User: My target is an OsmC family protein from Rhodocytophaga: MNSSAKKVLVVVEKDTFTASIRTHTHSFTIDEPIEVGGNNLGPDPYEVLLGALGACTAITLRMYAANKGWPLTRISVSLAHQKIYNQDCQNCEQNSARLDNIEKVLYLEGNLSEMQLERLKIIADKCPVHKTLVAGMSITSSLAVPPV

My starting minibinder is: GEEEEAIAQAYNDEFQAKFKRLRDELHEAKARARRRGPGGEARLEQLDEEQEALFEIQLQNLAAFLTGDPTEERLERILQAHDELYDAFRASQ

A model of the two together, with the target as the first chain:
Amino acid sequence: MNSSAKKVLVVVEKDTFTASIRTHTHSFTIDEPIEVGGNNLGPDPYEVLLGALGACTAITLRMYAANKGWPLTRISVSLAHQKIYNQDCQNCEQNSARLDNIEKVLYLEGNLSEMQLERLKIIADKCPVHKTLVAGMSITSSLAVPPV
Amino acid sequence: GEEEEAIAQAYNDEFQAKFKRLRDELHEAKARARRRGPGGEARLEQLDEEQEALFEIQLQNLAAFLTGDPTEERLERILQAHDELYDAFRASQ
């Protein structure tokens, strides 16, 4: 697999929901809770999605504050996913009374002015993962023989 | 493959060194402008704009690798943008 595209391999074995994920240099586990037949050996897929967005947000904030020399110490991002009713959404697709919403709550510690905090809030939405999720993506599926 | 990884590593070493240099020089220039008091405010505003430009370049670099699209052409454009920003900063010193 010699490609510049980012690649991840996911394997779920027979009779389990536990997923082994291999990236270029790391591995980790995703699973389901016991209540739905999983083994609870890792976070569920949506928790990992939220974690990826939160991490990207915090890294982006760290980068910006370092560039400005701002004394941003701890960054905490709390994320929640929920369905919301279409009536309050300007960008909702048709045929849906509910849509997916991700709330990000930023806890920014440091000797920062109100102007600095407001700027950091704006910067939080510039992270590449945030941009990708908001823009959406093309997702396709194909079948292949297993790789060696 | 290994050749692509070596090229990406060489690029990253160059980018990080240049980025650190300009970031540090911008911090120092802001410190000097602050010591001038009211006479330094126009310079501080200019330096803030250059810091914003440097952040945008850093974000482009992050996005190239994070999205898995660090083509040679893209990376060359990022380095070009950085070199142009550095030259503009130095000319204004």

How does it sit?

Reply: Mainly through its second helix. Binder Phe55, Leu59 and Leu62 cover a largely nonpolar patch that includes target Met63, Tyr64, Ile123 and Pro128. Binder Asp48, Glu52 and Glu56 form salt bridges with target Lys68, Arg119 and Lys126. Every structure and binding outcome here is a computed prediction, not a measurement.

User: Is mutating binder Phe55 to Glu likely to hurt the interaction?

Reply: Yes, it is predicted to hurt badly. The ring rests against target Met63, Tyr64 and Ile123, and with Glu no reliable binding arrangement emerges. Burying a charge there is probably too costly.

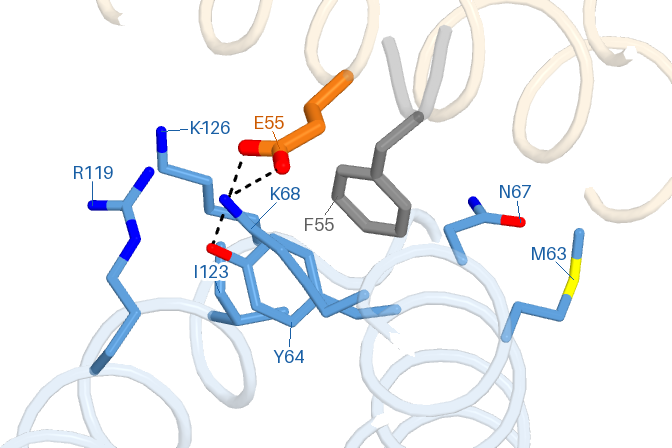
Binder Phe55 to Glu, old side chain gray and new orange, with target residues including Met63, Tyr64 and Ile123 in blue. Here and below, any dashes link polar atoms that lie close in one sampled model; the description keeps to bonds found in a majority of the models.

User: What is your verdict on Gln51 to Leu: help, hindrance or neither?

Reply: A major predicted hindrance. Gln51 hydrogen-bonds to the backbone of target Asn67 and lies against Lys68. Leucine's side chain cannot make that bond, which may be why the binder's placement becomes uncertain.

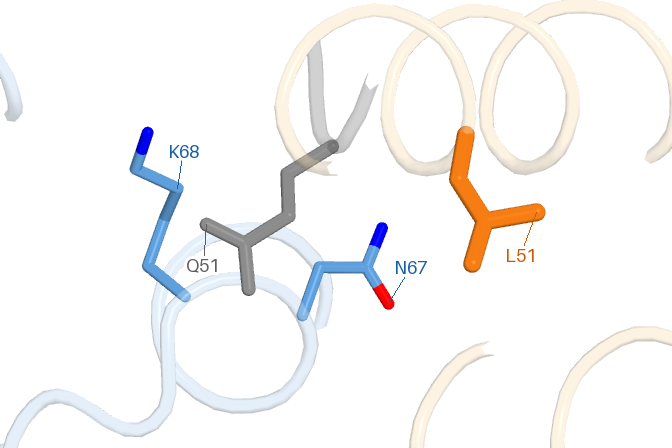
Gln51 to Leu, overlaid on the earlier pose, beside target Asn67 and Lys68.

User: Would ordering Gln58 to Glu give me a better binder?

Reply: Yes, a better predicted binder, and it becomes the incumbent, the design that further mutations build on. Gln58 touches target Met63 and hydrogen-bonds to Asn67, while Glu only grazes them. However, binder Arg23 now meets target Asn67, and binder Gln51 gains a hydrogen bond to target Lys68, so the benefit may be indirect.

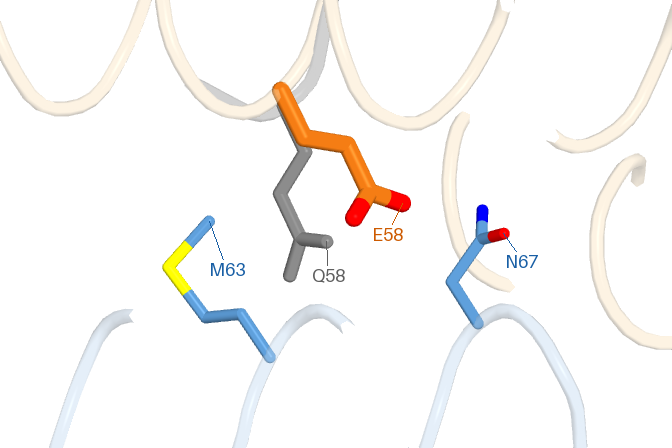
Gln58 to Glu beside target Met63 and Asn67.

User: Where does Leu54 to Gln land relative to the incumbent?

Reply: Far below it, as modelled, with no dependable pose. Leu54 hardly reaches target Asn67, so its contacts don't explain this. It may support the binder's own fold.

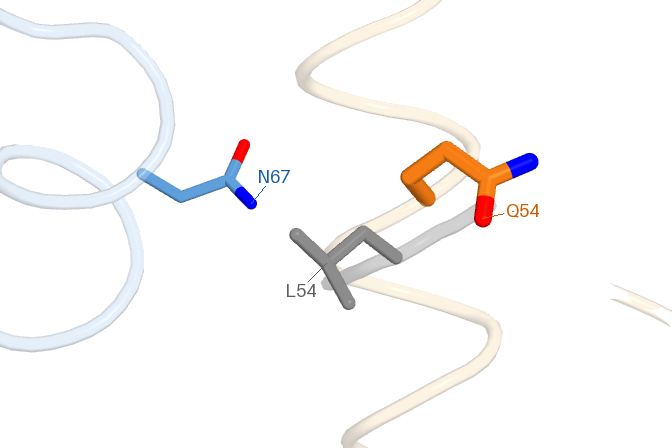
Leu54 to Gln, overlaid on the earlier pose, near target Asn67.

User: Is Glu58 to Phe harmful or helpful to the complex?

Reply: Very harmful, by prediction. The ring settles against target Met63, which Glu only skims, but binder Leu62 loses that same partner. The bulkier residue may crowd out its neighbour.

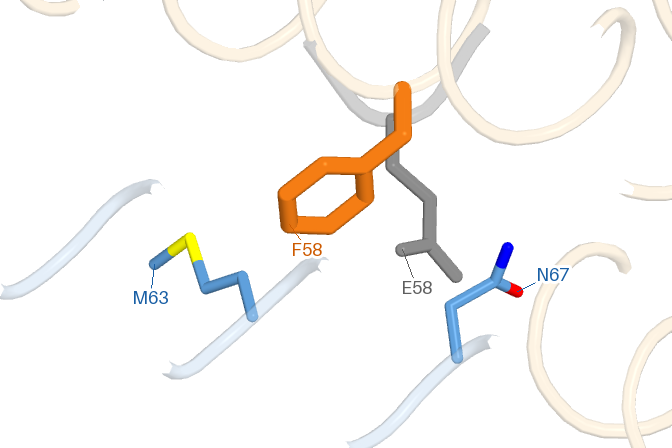
Glu58 to Phe with target Met63 and Asn67.

User: With Arg23 to Ala, Glu58 to Asp, Phe65 to Tyr and Gly68 to Pro, would the complex be more or less stable?

Reply: Much less stable, as computed. In the incumbent, Arg23 leans on target Asn67 and the other three only brush the target. The variant cannot be placed reliably, and no one mutation can be blamed.

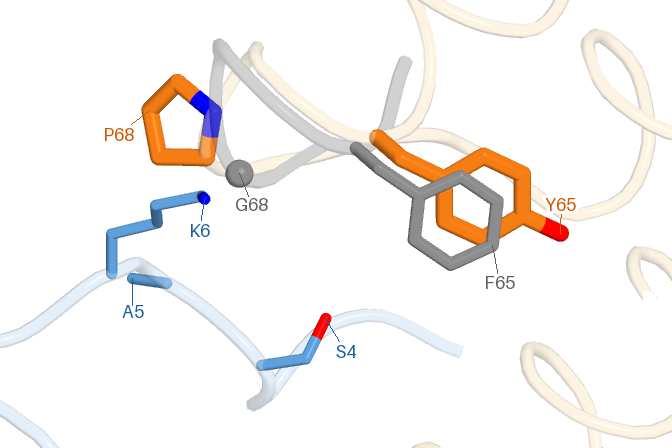
Gly68 to Pro and Phe65 to Tyr near target Ser4, Ala5 and Lys6.

User: Is Glu2 to Asp likely to hurt?

Reply: No, predicted binding stays about the same, and the incumbent stands. Neither acid makes lasting contact with the target from this first-helix position.

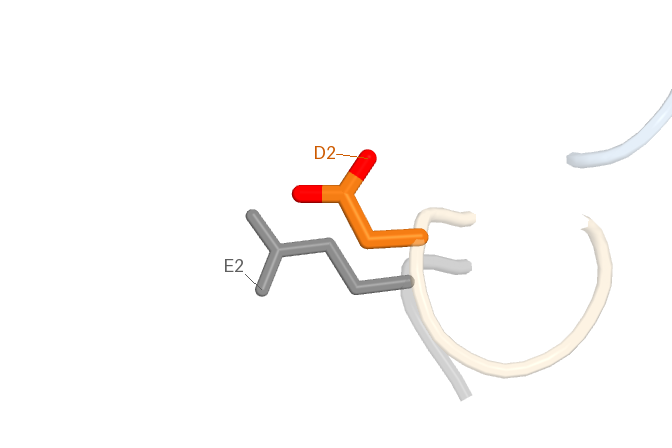
Glu2 to Asp, with no target residue nearby.

User: Is Phe55 to Leu a help, a hindrance or neither?

Reply: A large hindrance in the prediction. Leucine keeps target Met63, Tyr64 and Ile123 as partners, and binder Glu58 gains contact with Met63 and a hydrogen bond to target Asn67, but binder Leu62 loses Met63. A smaller side chain can probably touch the same residues without filling the space between them.

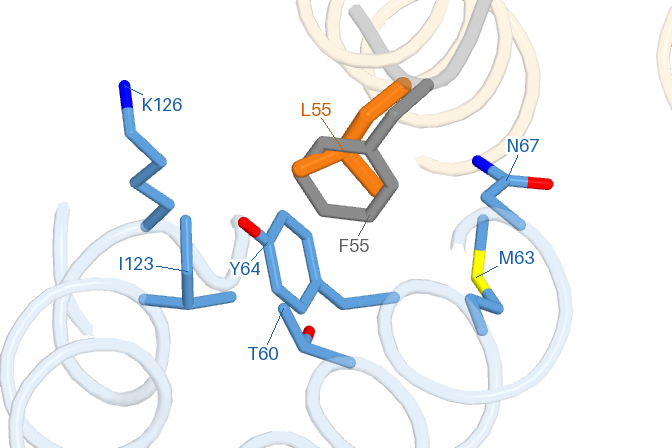
Phe55 to Leu among target Met63, Tyr64 and Ile123.

User: Would Leu54 to Glu, Phe55 to Trp, Leu59 to Ala and Leu62 to Val give me a better binder?

Reply: No, a far worse one is expected, with no convincing pose. Leu59 ordinarily covers target Lys126 and Pro128, and Leu62 covers Met63 and Pro128. Shrinking both while enlarging Phe55 and charging position 54 could spoil the fit, but the trial cannot separate these effects.

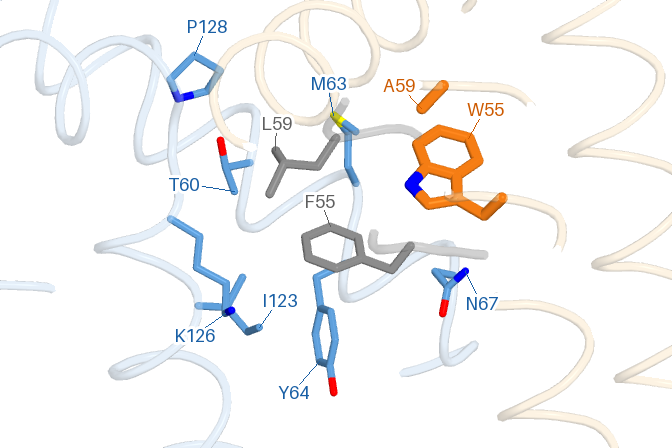
Phe55 to Trp and Leu59 to Ala, overlaid on the earlier pose, with target Met63, Tyr64, Lys126 and Pro128.

User: Where does Phe55 to Pro land?

Reply: Far below the incumbent in predicted binding, and its docking is unresolved. Proline removes the ring that meets target Met63, Tyr64 and Ile123. Lacking a backbone amide hydrogen, it may also distort the helix.

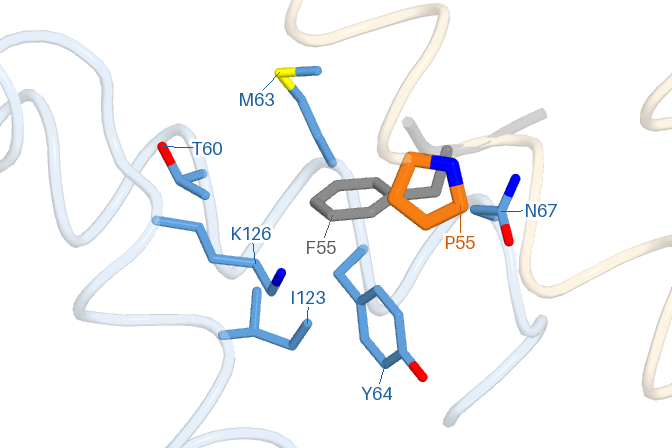
Phe55 to Pro, overlaid on the earlier pose, facing target Met63, Tyr64 and Ile123.

User: Is Asn12 to Asp harmful or helpful?

Reply: Neither; it is modelled as roughly neutral and is not kept. This first-helix position has no consistent target partner before or after.

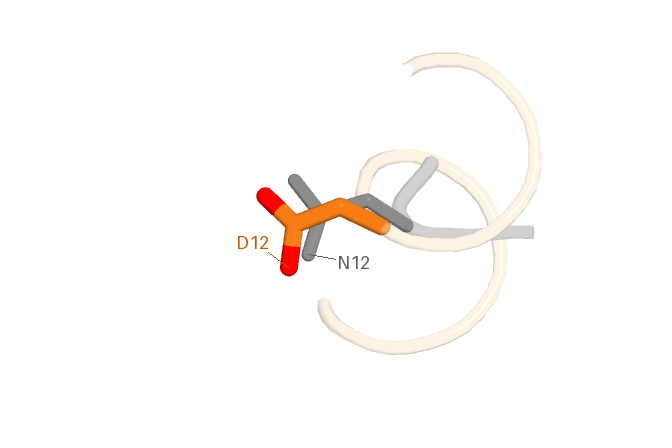
Asn12 to Asp, with no target residue close enough to draw.

User: Would Phe55 to Tyr, Glu56 to Met, Leu62 to Phe and Leu66 to Ile make the complex more or less stable?

Reply: Less stable, by prediction. Tyr55 adds target Asn67 to its partners, Phe62 adds target Ile59, and Ile66 keeps target Pro128, but Met56 gives up the salt bridge to target Lys126. That loss or tyrosine's added hydroxyl could be responsible, though neither is isolated.

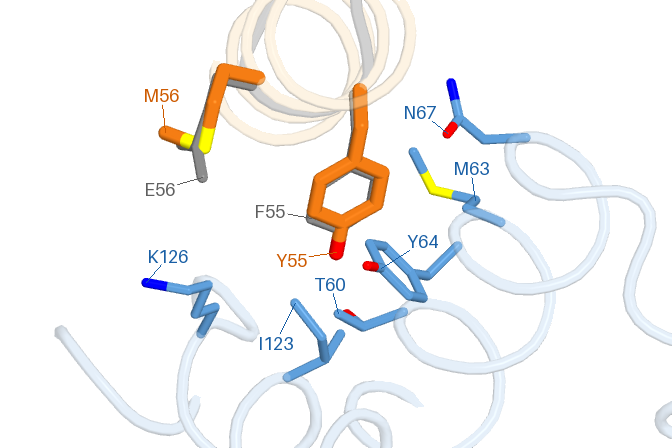
Phe55 to Tyr and Glu56 to Met near target Met63, Tyr64, Asn67 and Lys126.

User: Is Leu62 to Phe alone likely to hurt?

Reply: No, it is predicted to help, and this becomes the incumbent. The ring keeps target Met63 and Pro128 and reaches Cys56 and Ile59, probably filling nonpolar space that leucine leaves open. Binder Glu58 also gains a hydrogen bond to target Asn67. The previous trial's setback therefore seems to involve the accompanying mutations.

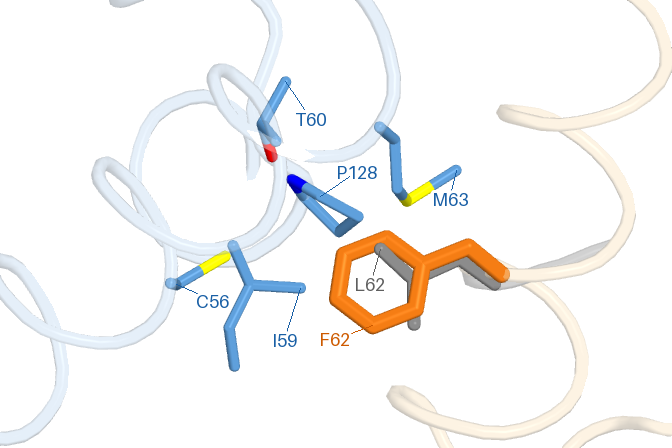
Leu62 to Phe among target Cys56, Ile59, Met63 and Pro128.

User: What is your verdict on Glu4 to Lys, Gln51 to Ser, Phe55 to Met and Phe65 to His?

Reply: A severe hindrance, as computed. Lys4 loses a hydrogen bond to target Ser3. Ser51 keeps its backbone bond to target Asn67 but lets go of Lys68, and Met55 trades target Ile123 for Asn67. His65 gains a backbone bond to target Lys6, while binder Glu58 loses its bond to Asn67. Any of these losses could contribute.

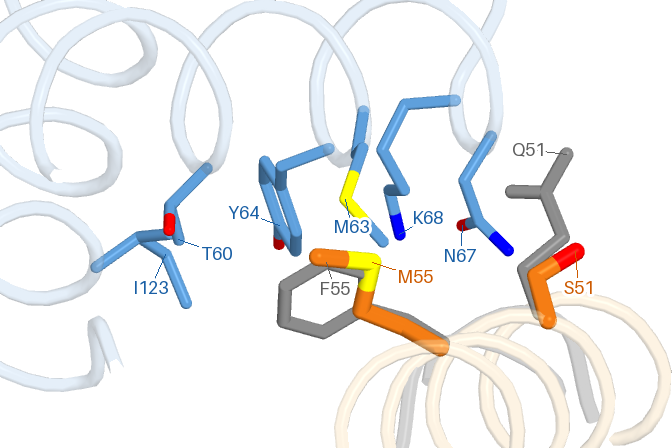
Phe55 to Met and Gln51 to Ser with target Met63, Asn67, Lys68 and Ile123.

User: Would ordering Phe15 to Leu, Arg23 to Ile, Leu47 to Ile and Pro70 to Ala give me a better binder?

Reply: Yes, a better one is expected, and all four enter the incumbent. Ile23 rests on target Asn67 as arginine does, positions 15 and 47 stay off the interface, and loop position 70 still only skims target Ser4. Elsewhere, binder Glu4 settles against target Ser3, and the backbone of binder Gly68 hydrogen-bonds to Ser4. The binder may sit subtly differently, but no single mutation earns the credit.

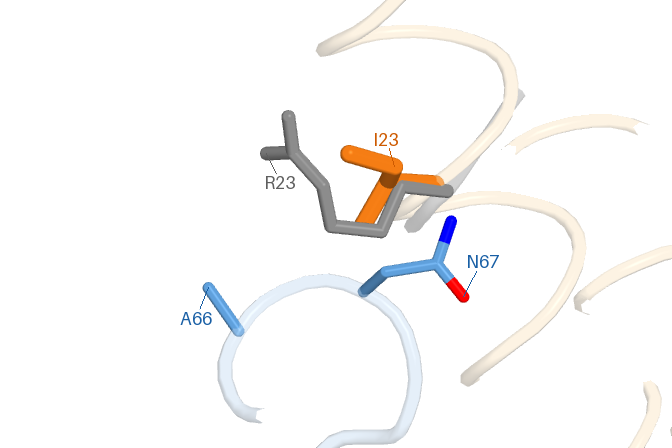
Arg23 to Ile beside target Ala66 and Asn67.

User: Where does Phe55 to Val land against that design?

Reply: Far below it in the predictions. Valine touches target Tyr64 and Asn67 but loses Met63 and Ile123, and binder Gln51 loses hydrogen bonds to target Asn67 and Lys68. Valine is probably too short to span the patch.

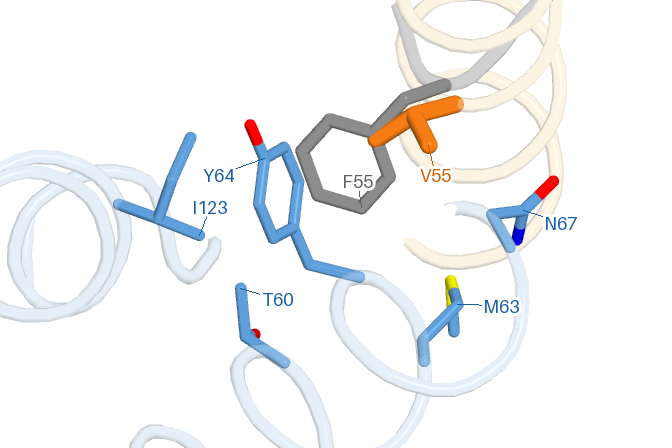
Phe55 to Val with target Met63, Tyr64, Asn67 and Ile123.

User: Is Asp48 to Asn harmful or helpful?

Reply: Harmful, as modelled, so Asp48 stays. Its salt bridge with target Lys68 dwindles to a glancing contact. Since asparagine is similar in size but neutral, the charge is probably what matters.

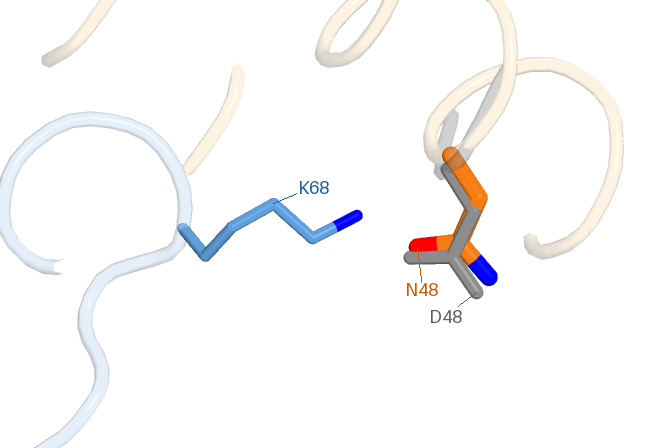
Asp48 to Asn beside target Lys68.

User: Which design is best overall?

Reply: The one carrying Phe15 to Leu, Arg23 to Ile, Leu47 to Ile, Gln58 to Glu, Leu62 to Phe and Pro70 to Ala. It is predicted to bind far better than the start, with a confidently modelled interface: GEEEEAIAQAYNDELQAKFKRLIDELHEAKARARRRGPGGEARLEQIDEEQEALFEIELQNFAAFLTGDATEERLERILQAHDELYDAFRASQ

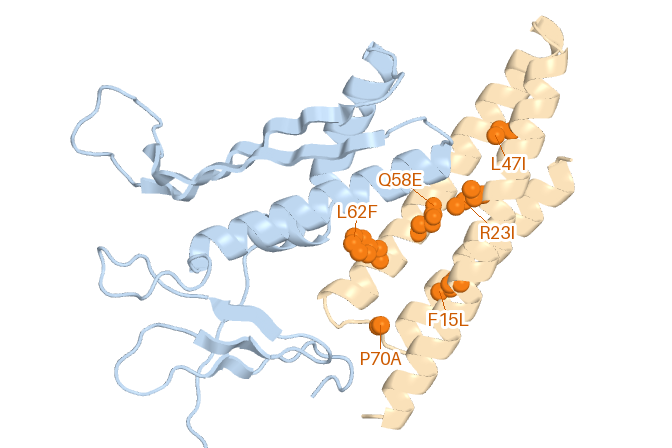
The final complex, target pale blue and binder pale orange, with side chains that differ from the start as orange spheres.

User: What does this target want from a binder?

Reply: The predictions favor a helix presenting two phenylalanines: Phe55 against target Met63, Tyr64 and Ile123, and Phe62 against target Cys56, Ile59, Met63 and Pro128. Around them, they favor a negative charge at binder position 48 for target Lys68, Gln51 for hydrogen bonds to target Asn67 and Lys68, and Glu over Gln or Phe at 58. Binder Glu52 and Glu56 supply further salt bridges, and Leu59, Ala63 and Leu66 add packing, though none is tested alone.

They disfavor smaller, charged or helix-breaking residues at 55, leucine at 51 and neutralizing Asp48. They also favor keeping Leu54, even though it scarcely meets the target.